# Editing a minibinder against the G domain of snapdragon ERG

The target is the Era-type G domain of ERG, a GTP-binding protein from Antirrhinum majus. The site of interest spans a helix, a neighboring strand and nearby loops, mixing hydrophobic side chains with polar and positively charged ones.

Target sequence: KSLSVGIIGAPNAGKSALTNYIVGTKVSAVSRKTNTTTHEVLGVLTKRDTQICFFDTPGLMLKKSGIPYNDIKVRNESGWSSITLYDVLIVIFDVHRHLTRPDSRVVRLIERVGSVSSTSQKRVLCMNKVDLVTKKNDLVKVAKEFKDLPGYERHFMVSGLKGYGLKDLAQYLTEQAVK

Starting binder, 72 residues: FLSSSLLLQILQFMNLAEAIEHFKFLIAEAEQIAKKNGGKLSKKELKQFKKNKSKIKKAIREAKKKEKKKKQ

Co-folded model of the target and the binder:
Amino acid sequence: KSLSVGIIGAPNAGKSALTNYIVGTKVSAVSRKTNTTTHEVLGVLTKRDTQICFFDTPGLMLKKSGIPYNDIKVRNESGWSSITLYDVLIVIFDVHRHLTRPDSRVVRLIERVGSVSSTSQKRVLCMNKVDLVTKKNDLVKVAKEFKDLPGYERHFMVSGLKGYGLKDLAQYLTEQAVK
Amino acid sequence: FLSSSLLLQILQFMNLAEAIEHFKFLIAEAEQIAKKNGGKLSKKELKQFKKNKSKIKKAIREAKKKEKKKKQ
């Protein structure tokens, strides 16, 4: 059984910390020889007969001007086409930053990914860095903000640093493994 | 209403005061939805409300136990 997982998020959203915790080892930057441009392997989880590969999607970039990725036709065409190739897509964002210094480009990316039509791909939203949120009722506020957004099968509240919620996420991914 | 899974994830982070505040939020949310529906929650809404209510009440009981131990 195998599963390919694409991870989408801003550079500081915690993609590496989340992946490292799930696989149980630090993931080194992929050498130039194995990944020339766009699809870096962040880690591999092996559990019995199941292998889950985690990929970074660096071809999807948010502009400082707030322009959604899909408005940049020529520059990022390969990035958008590649997100449909993964079995599961994880969209991760920093909940603490969202509460303290919100960025509309992040919300637009989440909305745009959710609107992509696919019959086979599953998408989940990961609200990361919950350990940094001091007023925990603010987590309810964020959860309600995104609860009705179309295109996401599951929502997770997690901490890549503390490991909160990551057992549930890893179990979900294992259940999605095919072949 | 929040799913039971996501609610449980959030509840594990709450102290007693936060859990009580969230219980009040749940009641207010149910009242608002009932108003929109002509005074009642649908069958599905009532089922979800009861699930969430039960989980929050359990979280409040557990938070009360933790505060009582700290005072000892």

All structures and binding effects described here come from computation rather than measurement. Each mutant is made from, and compared with, the best design so far, called the working design.

## Glu18Asp

Binder Glu18 sits in helix 2, with unknown contacts because the starting design cannot be placed reliably on the target. Assuming the binder acquires Glu18Asp, the complex is predicted to be about as stable as before. Its placement remains uncertain, and Glu18 stays.

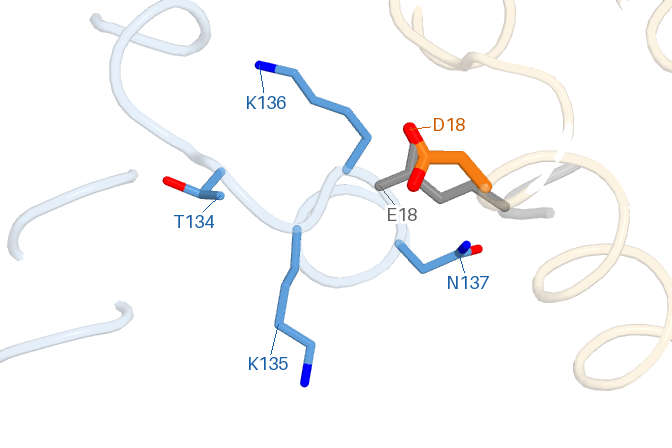
Glu18Asp, with the old side chain in gray, the new one in orange, and target Thr134, Lys135, Lys136 and Asn137 in blue. The close-ups each come from a single predicted structure, whose polar contacts are dashed; the text follows the consensus of the predictions, so the two can differ.

## Leu26His

Binder Leu26, also in helix 2, likewise has no assignable partners. If we introduce Leu26His, we see tighter predicted binding, and this mutant becomes the working design. The binder now has a defined position, but His26 makes no lasting target contact, so direct interactions do not explain the gain.

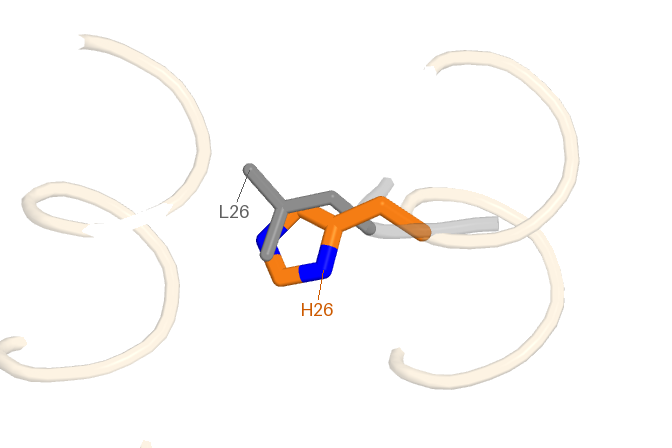
Leu26His, with no target residue near enough to draw.

## Leu2Trp

Leu2, in the binder's opening loop, rests against target Ala143, Lys144 and Lys147. With Leu2Trp, the modelled binder holds the target far less tightly. It loses its defined position, suggesting that the bulky indole cannot fit where leucine does. Leu2 stays.

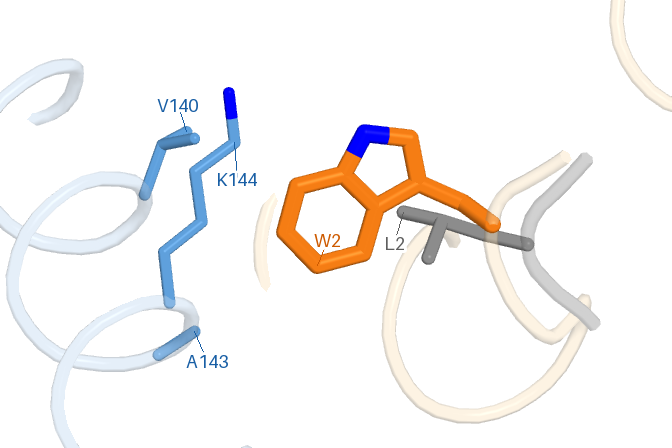
Leu2Trp near target Val140, Ala143 and Lys144, with the old binder overlaid on the new pose.

## Gln9Phe and Met14Asp

Gln9, in binder helix 1, hydrogen-bonds to the backbone of target His155 and Met157, while Met14, in the following loop, lies against target Lys136 and Asn137. In the Gln9Phe and Met14Asp mutant, predicted recognition is far poorer than in the working design.

No reliable placement remains. Phenylalanine cannot supply glutamine's hydrogen bonds, and aspartate lacks methionine's long nonpolar surface, so either edit could be responsible. Both are dropped.

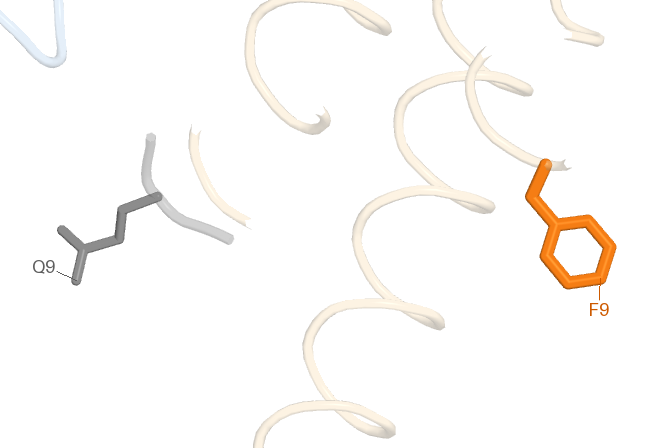
Gln9Phe, with the old binder overlaid on the new pose and no target residue near enough to draw.

## Ile20Lys and His22Leu

In binder helix 2, Ile20 has no regular target partner, while His22 hydrogen-bonds to target Asn137 and touches Val140. Together, Ile20Lys and His22Leu are predicted to enhance affinity slightly, and both carry forward.

Leu22 gives up the hydrogen bond but keeps the Val140 contact, a natural hydrophobic pairing. Lys20 stays off the target, though its contribution cannot be separated from that of Leu22.

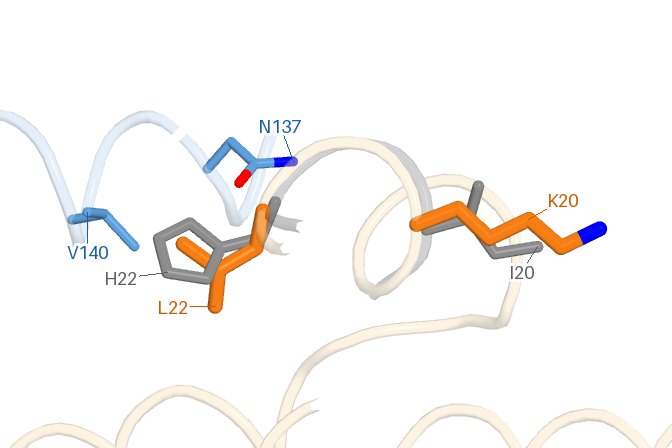
His22Leu and Ile20Lys, with target Asn137 and Val140.

## Leu6Ile and Phe13Tyr

In binder helix 1, Leu6 meets target Ala143, His155 and Met157, and Phe13 nestles among target Val130, Lys136, Leu139 and Tyr164. When Leu6Ile and Phe13Tyr enter the working design, computed binding improves. Both are kept.

Ile6 retains the same partners. Tyr13 trades Leu139 for Met157 and hydrogen-bonds to that residue's backbone. Adding a hydroxyl while preserving aromatic packing plausibly helps, although neither edit is tested alone.

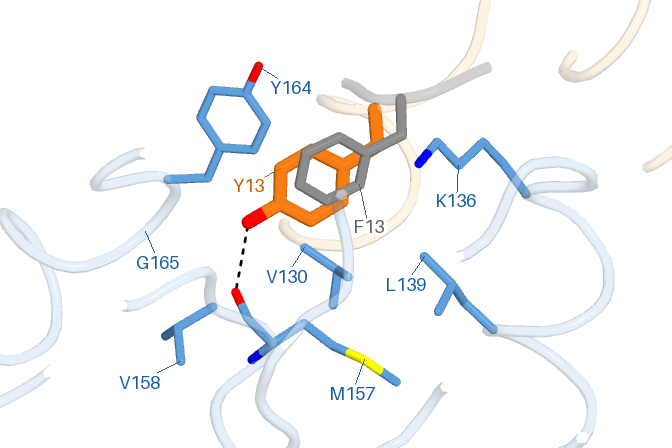
Phe13Tyr among target residues including Val130, Lys136, Leu139, Met157 and Tyr164.

## Ser42Thr and Glu45Gln

Neither Ser42, in a binder loop, nor Glu45, in helix 3, engages the target. Assuming the binder acquires Ser42Thr and Glu45Gln, the complex is expected to be about as stable as before.

The new residues also stay clear. Elsewhere, binder Phe25 gains contact with target Asn137, and binder Ile6 loses target Ala143. Neither edit is kept.

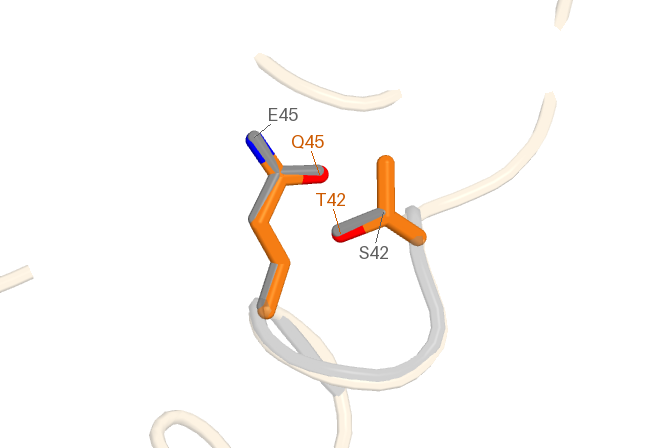
Ser42Thr and Glu45Gln, with no target residue within drawing range.

## Ser5Asp

Ser5, in binder helix 1, only grazes target Arg154. If we introduce Ser5Asp, we see slightly tighter predicted binding. Asp5 forms a salt bridge with Arg154, the likely source of the gain, and joins the working design.

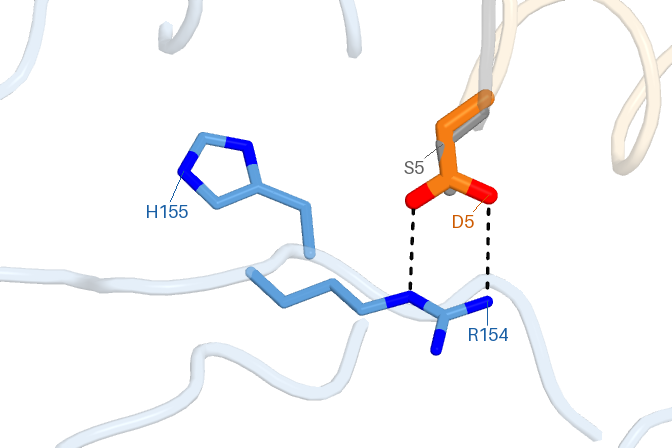
Ser5Asp beside target Arg154 and His155.

## Met14Gln

The binder's loop residue Met14 leans on target Lys136 and Asn137. With Met14Gln, the modelled binder holds the target less tightly.

Gln14 hydrogen-bonds to Asn137, and binder Phe25 picks up target Val140, but methionine's packing is lost. Nonpolar contact seems more valuable here than a new hydrogen bond, and Met14 stays.

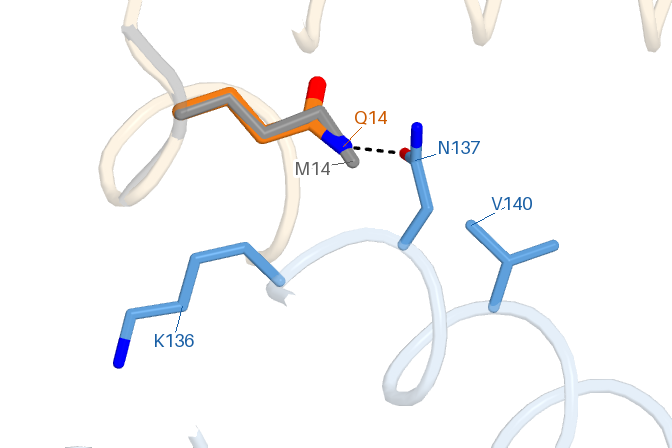
Met14Gln near target Lys136, Asn137 and Val140.

## Leu22Glu and Ala59Gly

Binder Leu22 touches target Val140, while Ala59, in binder helix 3, has no consistent target contact. In the Leu22Glu and Ala59Gly mutant, predicted recognition is improved, and both edits carry forward.

Glu22 keeps the Val140 contact and hydrogen-bonds to target Asn137, while Gly59 stays off the target. Binder Glu21 swaps its hydrogen bond to Asn137 for a salt bridge with target Lys135, and binder Ile6 and Glu18 gain packing against target Phe156 and Asn137, respectively. An acid may suit this lysine-rich surface, but the gain belongs to the pair of edits.

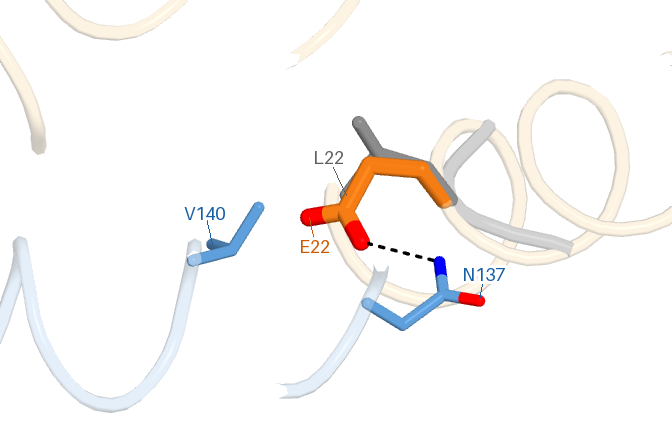
Leu22Glu beside target Asn137 and Val140.

## Leu8Asn

Leu8 lies in binder helix 1 without a regular target partner. Compared with the working design, Leu8Asn is predicted to roughly preserve affinity. Asn8 finds no partner either, which probably explains the indifference. Leu8 stays.

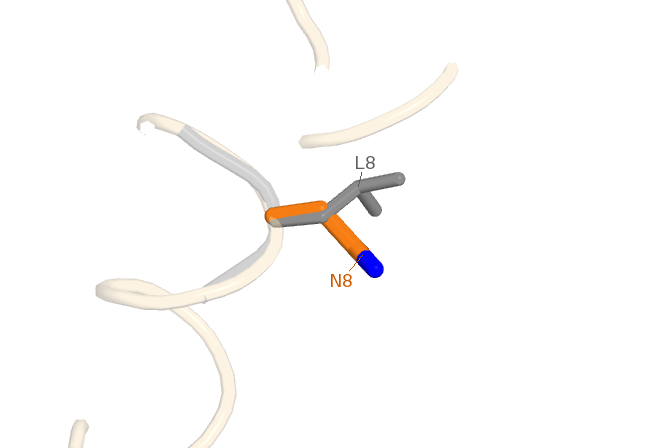
Leu8Asn, with no target residue close enough to show.

## Phe25Arg

Phe25, in binder helix 2, now rests against target Asn137. When Phe25Arg is introduced, computed binding improves slightly, and the edit is kept.

Arg25 lies against target Val140, though its positive charge comes close to target Lys144. Binder Glu21 gains packing with Asn137, while binder Glu22 loses its hydrogen bond there. These mixed changes offer no clear explanation.

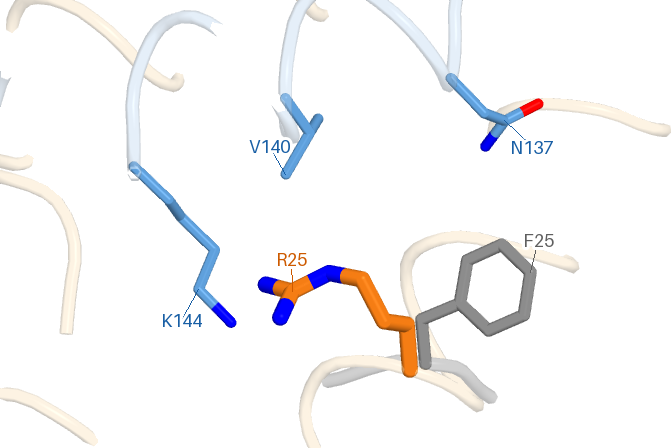
Phe25Arg near target Asn137, Val140 and Lys144.

## Glu18Asp in the edited binder

Binder Glu18 now lies against target Lys136 and Asn137, hydrogen-bonding to the backbone of Lys136 and, through its own backbone, to Asn137. Assuming the binder acquires Glu18Asp, the complex is predicted to be less stable.

Asp18 retains only the backbone bond to Asn137, probably because its side chain is too short for the rest. The same edit may have been neutral earlier because there was no settled interface to disturb. Glu18 stays.

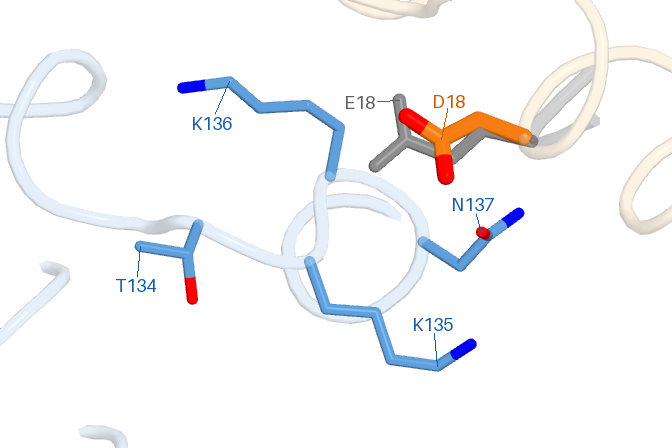
Glu18Asp beside target Thr134, Lys135, Lys136 and Asn137.

## Arg25Leu

Binder Arg25 touches target Val140 and sits near the like-charged Lys144. If we introduce Arg25Leu, we see essentially steady predicted binding, so Arg25 stays.

Leu25 merely brushes target Asn137, and binder Glu22 regains its hydrogen bond to that residue. Since leucine does about as well, the earlier gain may owe more to removing phenylalanine than to adding arginine.

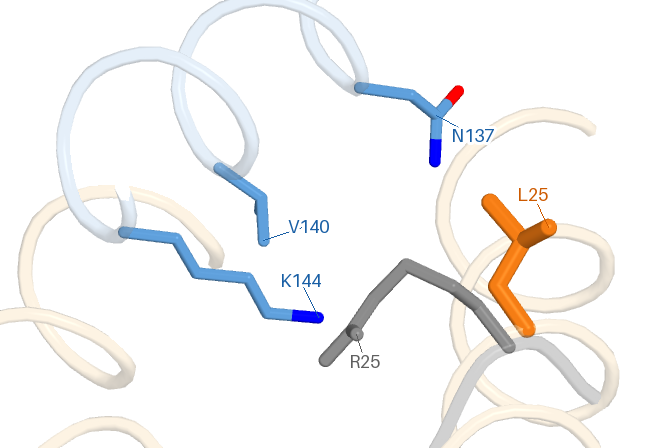
Arg25Leu near target Asn137, Val140 and Lys144.

## Lys51Gln

Lys51, in binder helix 3, makes no lasting target contact. With Lys51Gln, the modelled binder holds the target about as tightly. Gln51 also lies outside the interface, the likely reason, and the edit is not kept.

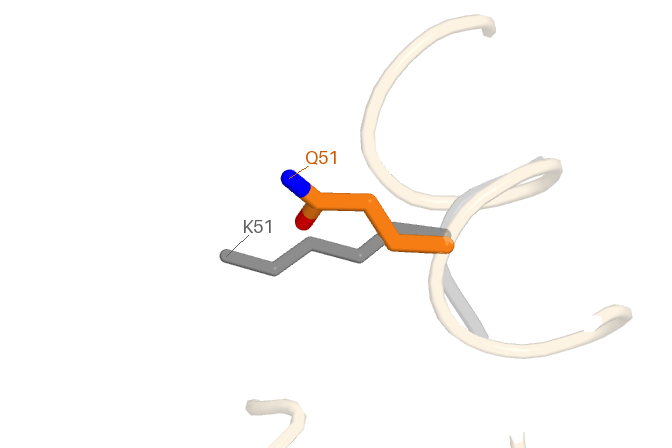
Lys51Gln, with no target residue near enough to draw.

## What this target wants from a binder

The best design overall carries Ser5Asp, Leu6Ile, Phe13Tyr, Ile20Lys, His22Glu, Phe25Arg, Leu26His and Ala59Gly. It is predicted to bind far better than the start, with a confidently modelled interface.

Final sequence: FLSSDILLQILQYMNLAEAKEEFKRHIAEAEQIAKKNGGKLSKKELKQFKKNKSKIKKGIREAKKKEKKKKQ

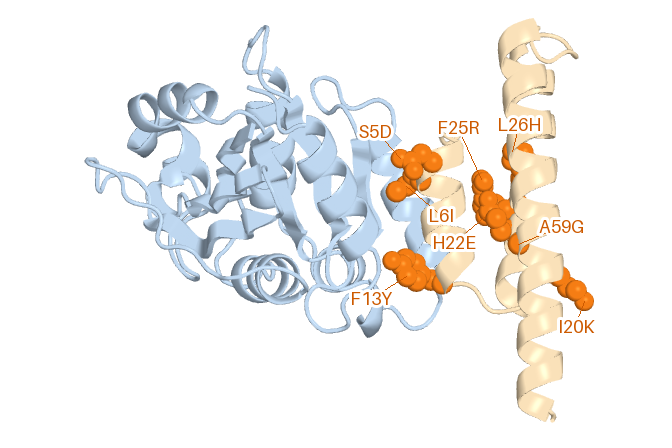
The final complex, with the target in pale blue, the binder in pale orange and side chains that differ from the start as orange spheres.

The predictions favor aliphatic binder side chains at Leu2, Ile6 and Ile10, covering the target around Leu139, Val140, Ala143 and Met157. Beside them, the amide of binder Gln9 and the hydroxyl-bearing ring of Tyr13 supply hydrogen bonds to the target strand's backbone. Against target Lys136 and Asn137, the preferred partners are a flexible, nonpolar Met14 and a long acid, Glu18.

The favored design also answers positive charge with acids: binder Asp5, Glu21 and Glu29 pair with target Arg154, Lys135 and Lys144, respectively. Binder positions 22 and 25, near target Val140, accept varied chemistry, and the edits tried at 8, 42, 45 and 51 matter little.

The predictions argue against tryptophan at binder position 2, a polar replacement for Met14, shortening Glu18 once the interface has formed, and combining Gln9Phe with Met14Asp.